# Mutations at the interface between an antibody Fv and a YcfA-like protein

Target, a bacterial YcfA-like protein: MKLPRDLGGTKLARTLCRKWGYKEIHQTGSHIILETEDPSHQRIAIPAHKSLKIGTLNSILRCVADHKSTTRERILDTL

Starting Fv: VH: QVQLVESGGGVVQPGGSLRLSCAASGFTFSRYFMHWVRQVPGKGLEWVAIIFTGGKMKYYADSVQGRFTISRDNSKKTLFLRMNSLRAEDTAVYYCAKDVYGDRSLAYWGQGTLVTVSS VL: DIQMTQSPSTLSASVGDRVTITCRASQGIEDDLAWYQQKPGKAPKLLIYKASTLQSGVPSRFSGSGSGTEFTLTITSLQPEDFATYYCQQDYLRLTFGQGTKVEIK

Residues are numbered sequentially along each chain, not by an antibody convention. All structures and binding effects described here were inferred by computation, not observed.

The site comprised a basic helical stretch of the target (R14, R18, K19), the adjoining W20 and G21, a loop bearing D38 and P39, and a flank running from K68 to L79. In the starting model, the CDR-H2 backbone hydrogen-bonded to target D38, light-chain acids paired with the basic helix, and heavy R31, Y32 and D99 met target R74.

## CDR-H2 and the D38 loop

In round 1, predicted binding after heavy T53I was better than that of the starting design. The threonine had only grazed target D38 and K68, whereas isoleucine rested against P39, K68 and S69. The proline ring and the aliphatic stem of the lysine probably suited a larger nonpolar neighbor. This variant became the running best.

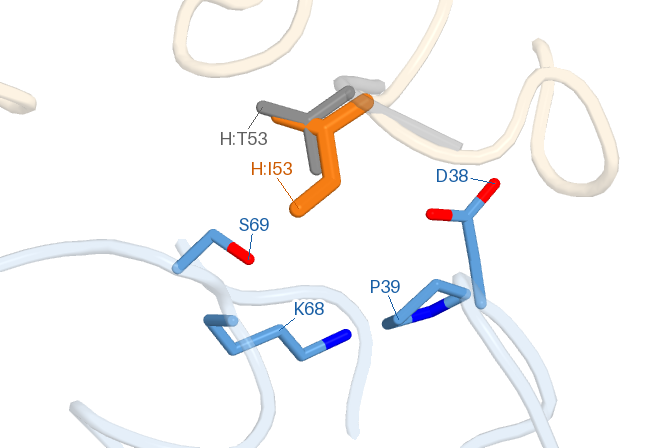
Heavy T53I beside target D38, P39, K68 and S69, with the old side chain gray, the new one orange and target residues blue. Dashes in these pictures mark polar contacts in a single prediction; some don't hold up in repeat predictions, and the text doesn't count them.

Carrying heavy F52D/G102E in round 2, the modelled complex appeared far less stable than the running best. Heavy F52 had lain against target W20, G21 and D38, while heavy G102 had skirted K19, W20, R74 and T78. The variant could not be placed reliably. An acid beside D38 and crowding at heavy 102 were both plausible causes.

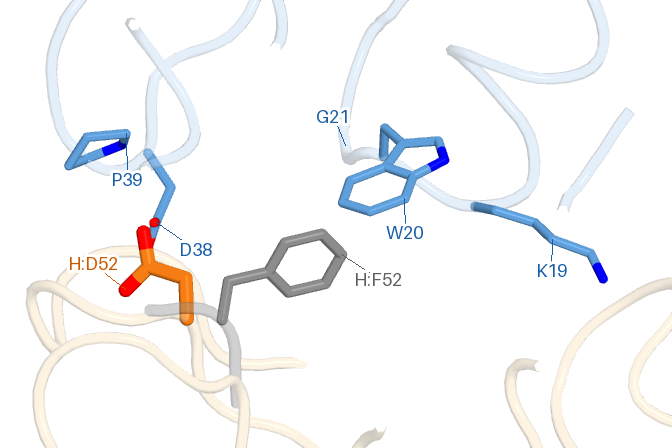
Heavy F52D, overlaid on the earlier pose, with target W20, G21 and D38.

In round 3, heavy G54K appeared strongly detrimental to predicted binding. The glycine backbone had hydrogen-bonded to target D38, and no dependable pose emerged with lysine. Although its charge complemented D38, a side chain here may have disturbed the turn that presented the backbone.

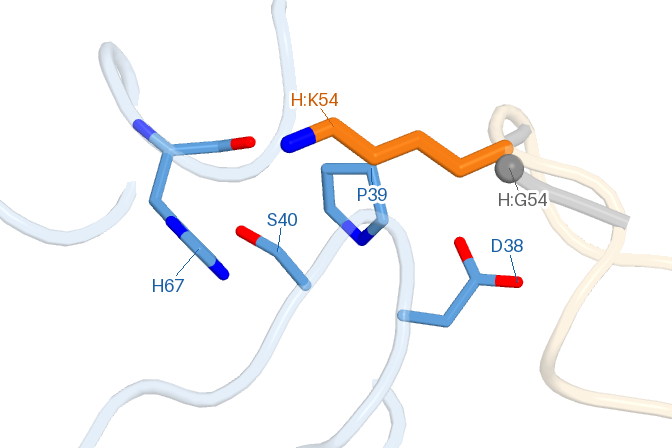
Heavy G54K, overlaid on the earlier pose, with target D38, P39, S40 and H67.

In round 4, heavy G54E with light Y92D was predicted to leave the Fv less able to bind. Heavy E54 touched target S69 instead of bonding to D38. Light D92 kept contact with target R18 and traded the tyrosine's backbone hydrogen bond for a salt bridge. The pose shifted: heavy M57 and Y59 gained contacts, while heavy F52 left target G21 and D38, and heavy Y32 left R74. The effects were not separable, but the result again suggested a preference for glycine at heavy 54. Neither mutation was retained.

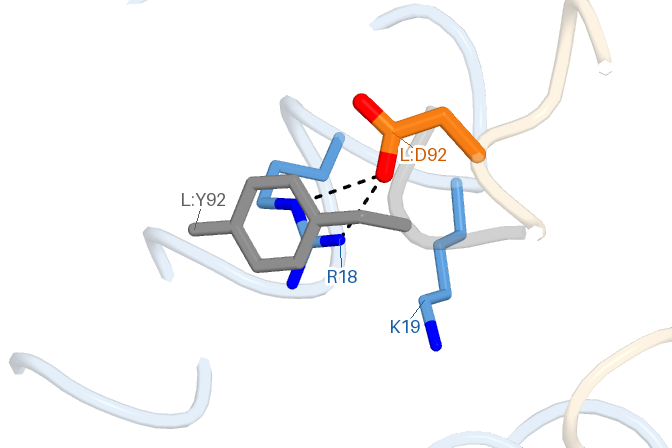
Light Y92D with target R18 and K19, the old binder overlaid on the new pose.

## The span from K19 to D38

Where heavy G55M/R104L was made, in round 5, computed affinity fell sharply. Heavy G55 had bonded to target D38 through its backbone, and heavy R104 had lain along target K19 and bonded to its backbone. The variant's placement was uncertain. Methionine may have strained the turn, and the leucine side chain could not donate a hydrogen bond.

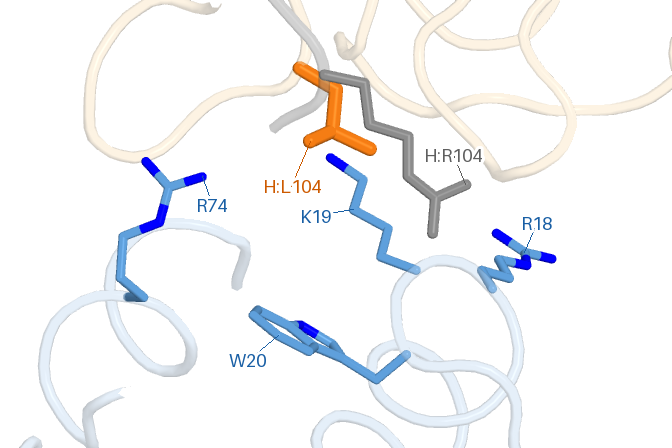
Heavy R104L with target R18, K19, W20 and R74.

In round 6, the binder was altered by heavy R104E, and its predicted grip loosened greatly. No credible pose remained. An acid might seem a natural partner for target K19, but arginine had engaged that residue's backbone. Glutamate, like leucine, lacked the donor groups for this, which may explain the loss.

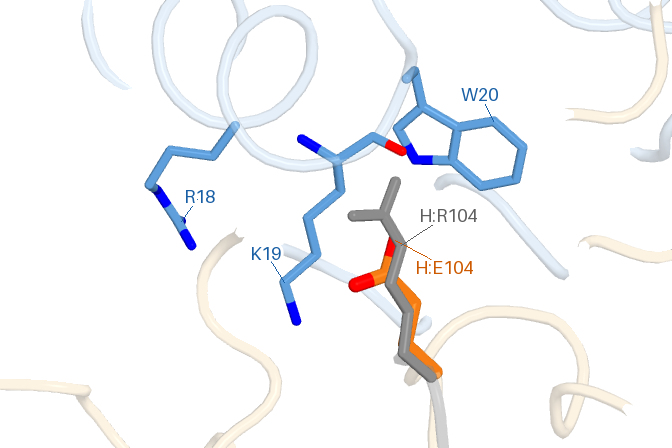
Heavy R104E, overlaid on the earlier pose, with target R18, K19 and W20.

In round 7, predicted binding after heavy I53P/G55A was far worse than that of the running best. Proline lost the isoleucine's contacts with target P39, K68 and S69 and only brushed D38, while heavy A55 preserved the backbone bond to D38. The contacts pointed toward the proline, although a cost from alanine could not be excluded.

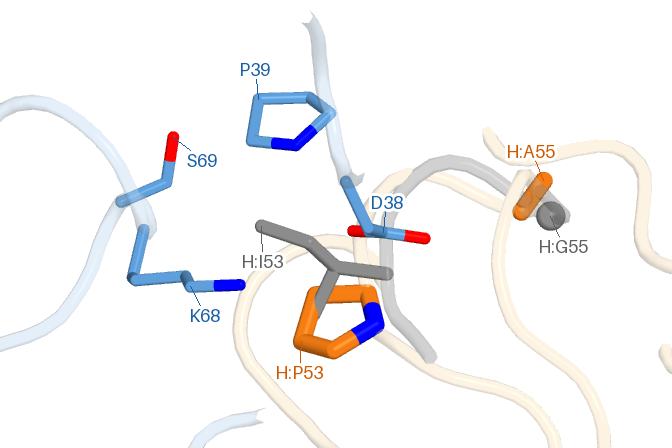
Heavy I53P/G55A with target D38, P39, K68 and S69.

With heavy F52W and light D32N in round 8, the computed complex appeared much less stable. Tryptophan retained the contacts with target W20, G21 and D38. Asparagine replaced salt bridges to target R18 and K19 with a hydrogen bond to K19, and light K50 gained a bond to the backbone of target D77. Losing an acid opposite the basic helix was the likelier cause, though the larger ring was not tested alone.

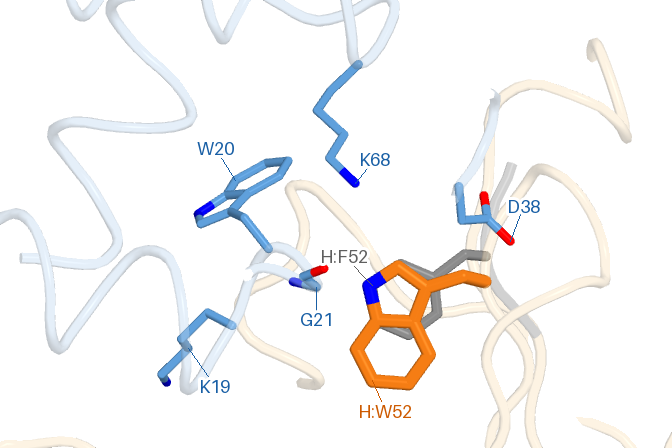
Heavy F52W with target K19, W20, G21, D38 and K68.

In round 9, heavy V100Q with light Y92Q appeared inconsequential for predicted binding. Heavy V100 had scarcely reached target R74, and glutamine found no lasting partner. Light Q92 stayed against target R18 without the backbone bond. New contacts (heavy I53 to target D38, light L93 to R18) may have offset the loss of heavy F33 and F52 from target W20 and of the bridge from light D32 to R18. The running best was unchanged.

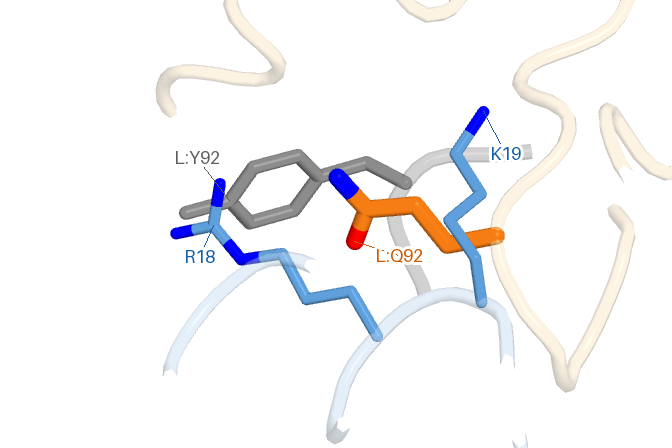
Light Y92Q with target R18 and K19, the old binder overlaid on the new pose.

## The flank from K68 to L79

The heavy I53Y variant of round 10 was predicted to be far less able to bind. Isoleucine had fitted against target P39, K68 and S69, but tyrosine yielded no trustworthy pose. Taken with threonine and proline, this suggested a preference for a medium aliphatic side chain, with an aromatic ring too bulky.

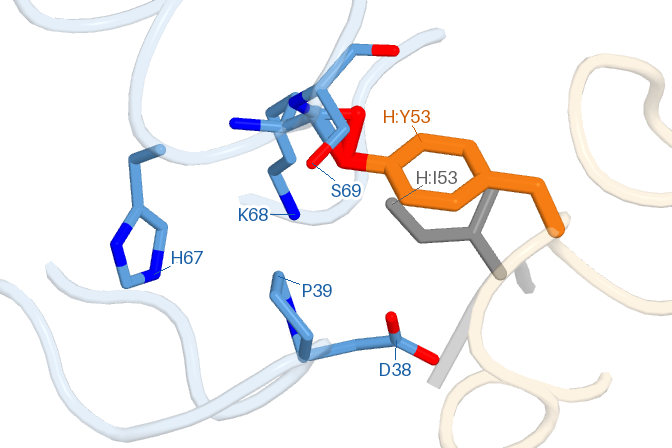
Heavy I53Y with target D38, P39, H67, K68 and S69.

With heavy G102R in round 11, expected affinity dropped steeply. The glycine had sat at the edge of contact with target K19, W20, R74 and T78, and the variant's position was unresolved. Since the glutamate of round 2 had also accompanied a large loss, limited space seemed a better explanation than charge alone.

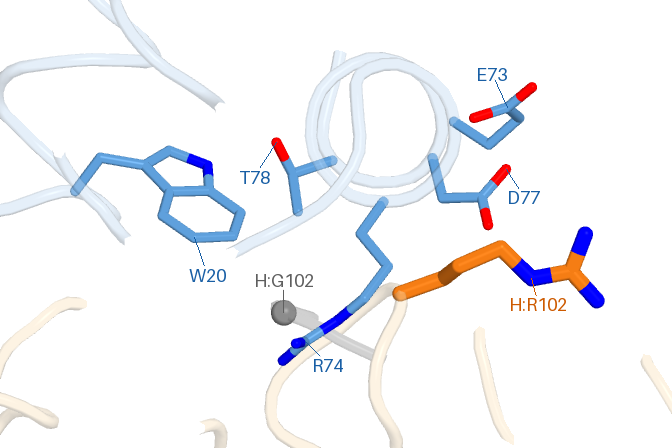
Heavy G102R, overlaid on the earlier pose, with target W20, E73, R74, D77 and T78.

Round 12 introduced light K50L, which greatly loosened the modelled grip. The lysine had been only marginally in contact with target D77 and L79, and leucine made no persistent contact. Attraction to D77 may have mattered, but these contacts did not explain so large an effect.

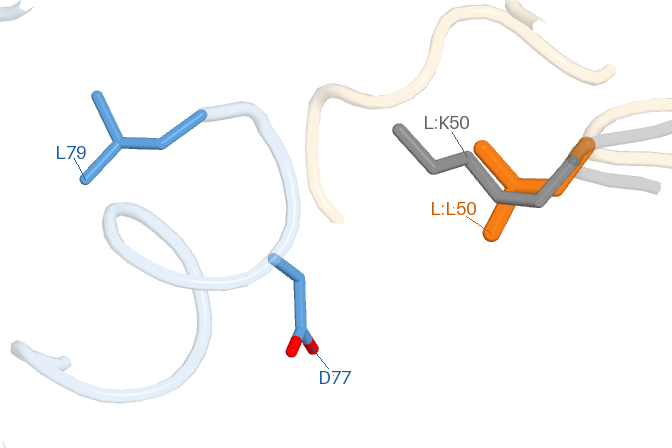
Light K50L with target D77 and L79.

In round 13, predicted binding after heavy Y101K was worse than that of the running best. The tyrosine had lightly touched target R74, D77 and T78, while lysine lay against D77 and formed a salt bridge with it. That bridge did not yield a net gain, perhaps because it brought a positive charge near R74.

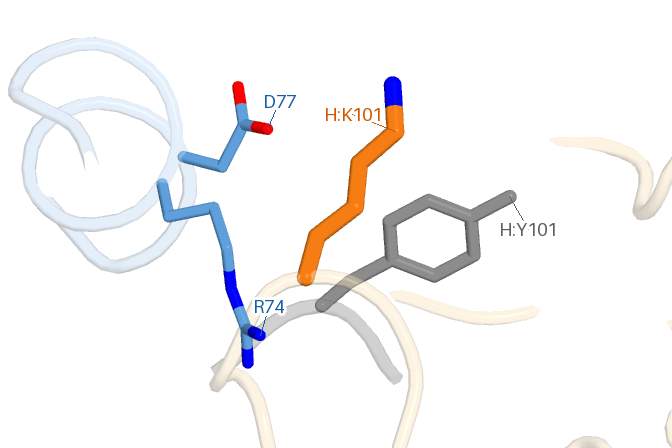
Heavy Y101K with target R74 and D77.

Carrying heavy M57K/G102Y in round 14, the modelled complex appeared far less stable. Heavy K57 kept the contact and backbone bond with target D38 but lost methionine's contact with G21. Heavy Y102 merely grazed target D77, away from the glycine's former neighbors, and the pose moved. This was consistent with crowding at heavy 102, although the lysine may have contributed.

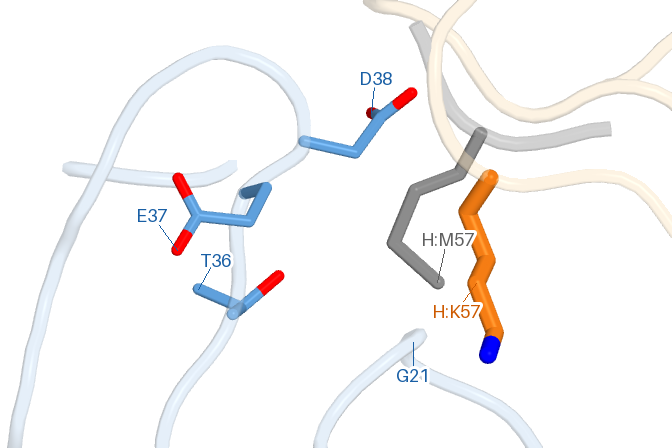
Heavy M57K with target G21, T36, E37 and D38.

In round 15, heavy R31D/I53Y appeared highly detrimental to predicted binding. Heavy R31 had been peripheral to target S69 and R74, heavy I53 had supplied the contacts around P39, and the variant had no well-defined pose. Because I53Y alone had behaved similarly, little could be learned about the aspartate.

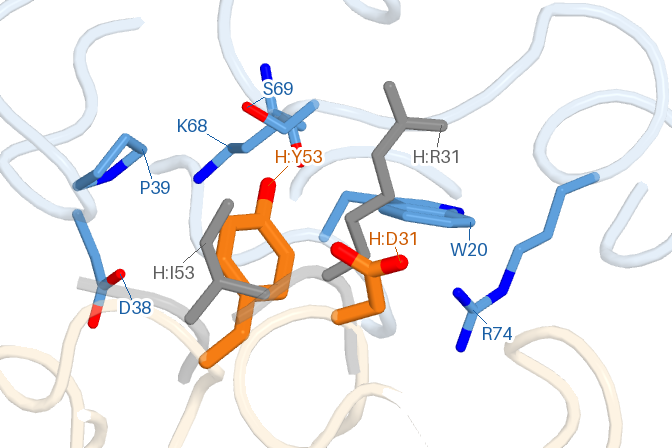
Heavy R31D/I53Y with target D38, P39, K68, S69 and R74.

The heavy Y32F/Y101Q variant of round 16 was predicted to be better able to bind. Heavy F32 gave up the tyrosine's contact with target R74. Heavy Q101, replacing a loosely engaged ring, lay against target T70 and R74 and hydrogen-bonded to T70 and the S69 backbone. Heavy I53 also gained a backbone bond to target D38. A neutral amide plausibly suited this polar patch better than lysine had, though neither mutation was isolated. Both entered the running best.

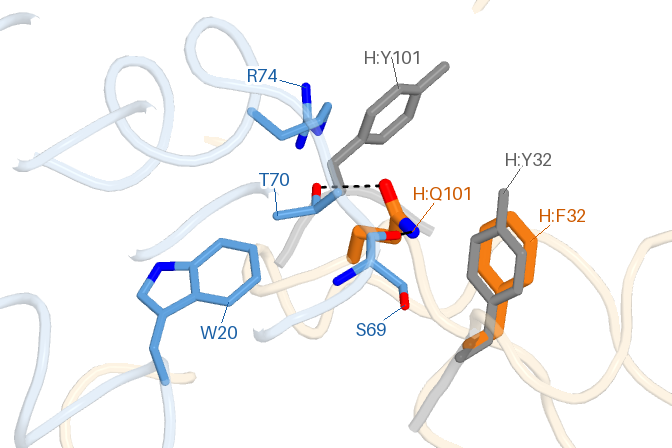
Heavy Y32F/Y101Q with target W20, S69, T70 and R74, the old binder overlaid on the new pose.

## CDR-L3 and CDR-H3 around W20

Where light Y92D/L93Y was made, in round 17, computed affinity climbed. Light 92 lost its hold on target R18. Light 93, previously without a regular partner, now lay against target R18 and K19 and hydrogen-bonded to the backbone from C17 through G21. The tyrosine hydroxyl probably suited the backbone groups exposed where the helix ended. Heavy Q101 added contacts with target W20 and R74, and heavy M57 with E37, while heavy F33 and F52 left W20 and heavy K56 lost its bond to P39. The contacts implicated L93Y, but it was not tested alone. Both mutations were carried forward.

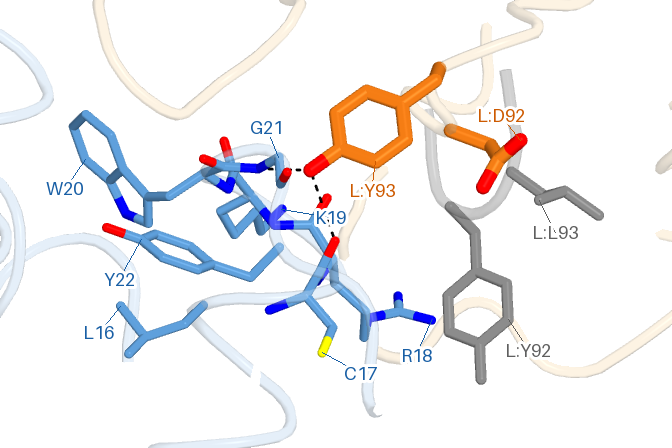
Light Y92D/L93Y with target C17, R18, K19, W20 and G21, the old binder overlaid on the new pose.

In round 18, the binder was altered by heavy V100L, and its predicted grip stayed about as it was. Valine had been on the fringe of target R74, and leucine bonded to it through the backbone. As in round 9, the side chain here seemed to matter little, and the mutation was not retained.

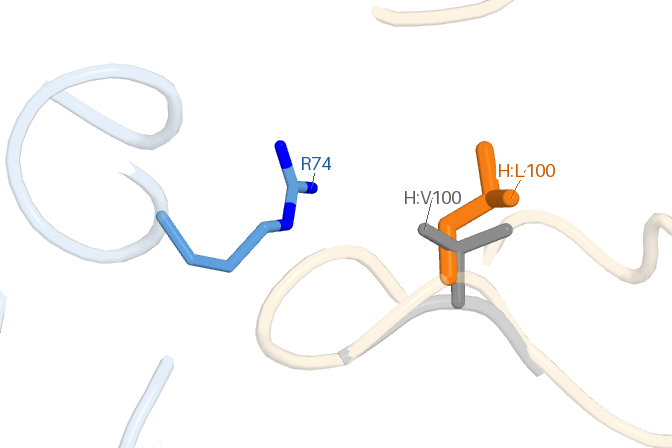
Heavy V100L with target R74.

## Preferences of the site

The best design overall was that of round 17, carrying heavy Y32F/T53I/Y101Q and light Y92D/L93Y. It was predicted to bind far better than the starting Fv, with a confidently modelled interface.

Final Fv: VH: QVQLVESGGGVVQPGGSLRLSCAASGFTFSRFFMHWVRQVPGKGLEWVAIIFIGGKMKYYADSVQGRFTISRDNSKKTLFLRMNSLRAEDTAVYYCAKDVQGDRSLAYWGQGTLVTVSS VL: DIQMTQSPSTLSASVGDRVTITCRASQGIEDDLAWYQQKPGKAPKLLIYKASTLQSGVPSRFSGSGSGTEFTLTITSLQPEDFATYYCQQDDYRLTFGQGTKVEIK

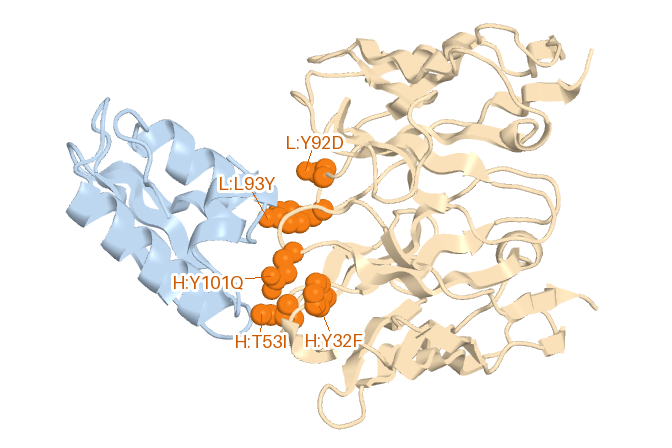
The final complex, with the target pale blue, the binder pale orange and side chains differing from the start as orange spheres.

At target D38, the predictions favored backbone hydrogen bonds from heavy 53 to 57, with glycine kept at 54 and, less certainly, at 55. Isoleucine suited heavy 53, against target P39 and K68, where tyrosine was disfavored. Heavy F52 and M57 supported this contact, though neither was mutated alone.

At the basic helix, the models favored acids at light 30, 32 and 91, with heavy D103 bridging target K19 and R74. They also favored hydrogen-bonding side chains directed at the target backbone: heavy R104 and, as part of a pair of mutations, light Y93. Near target S69 and T70, glutamine at heavy 101 was preferred, also as part of a pair. Heavy 100 and light 92 appeared more tolerant.

The predictions argued against adding bulk at heavy G102, replacing light K50 with leucine, or choosing residues by opposite charge alone. Heavy G54K, R104E and Y101K each offered a complementary charge, and each lowered predicted binding.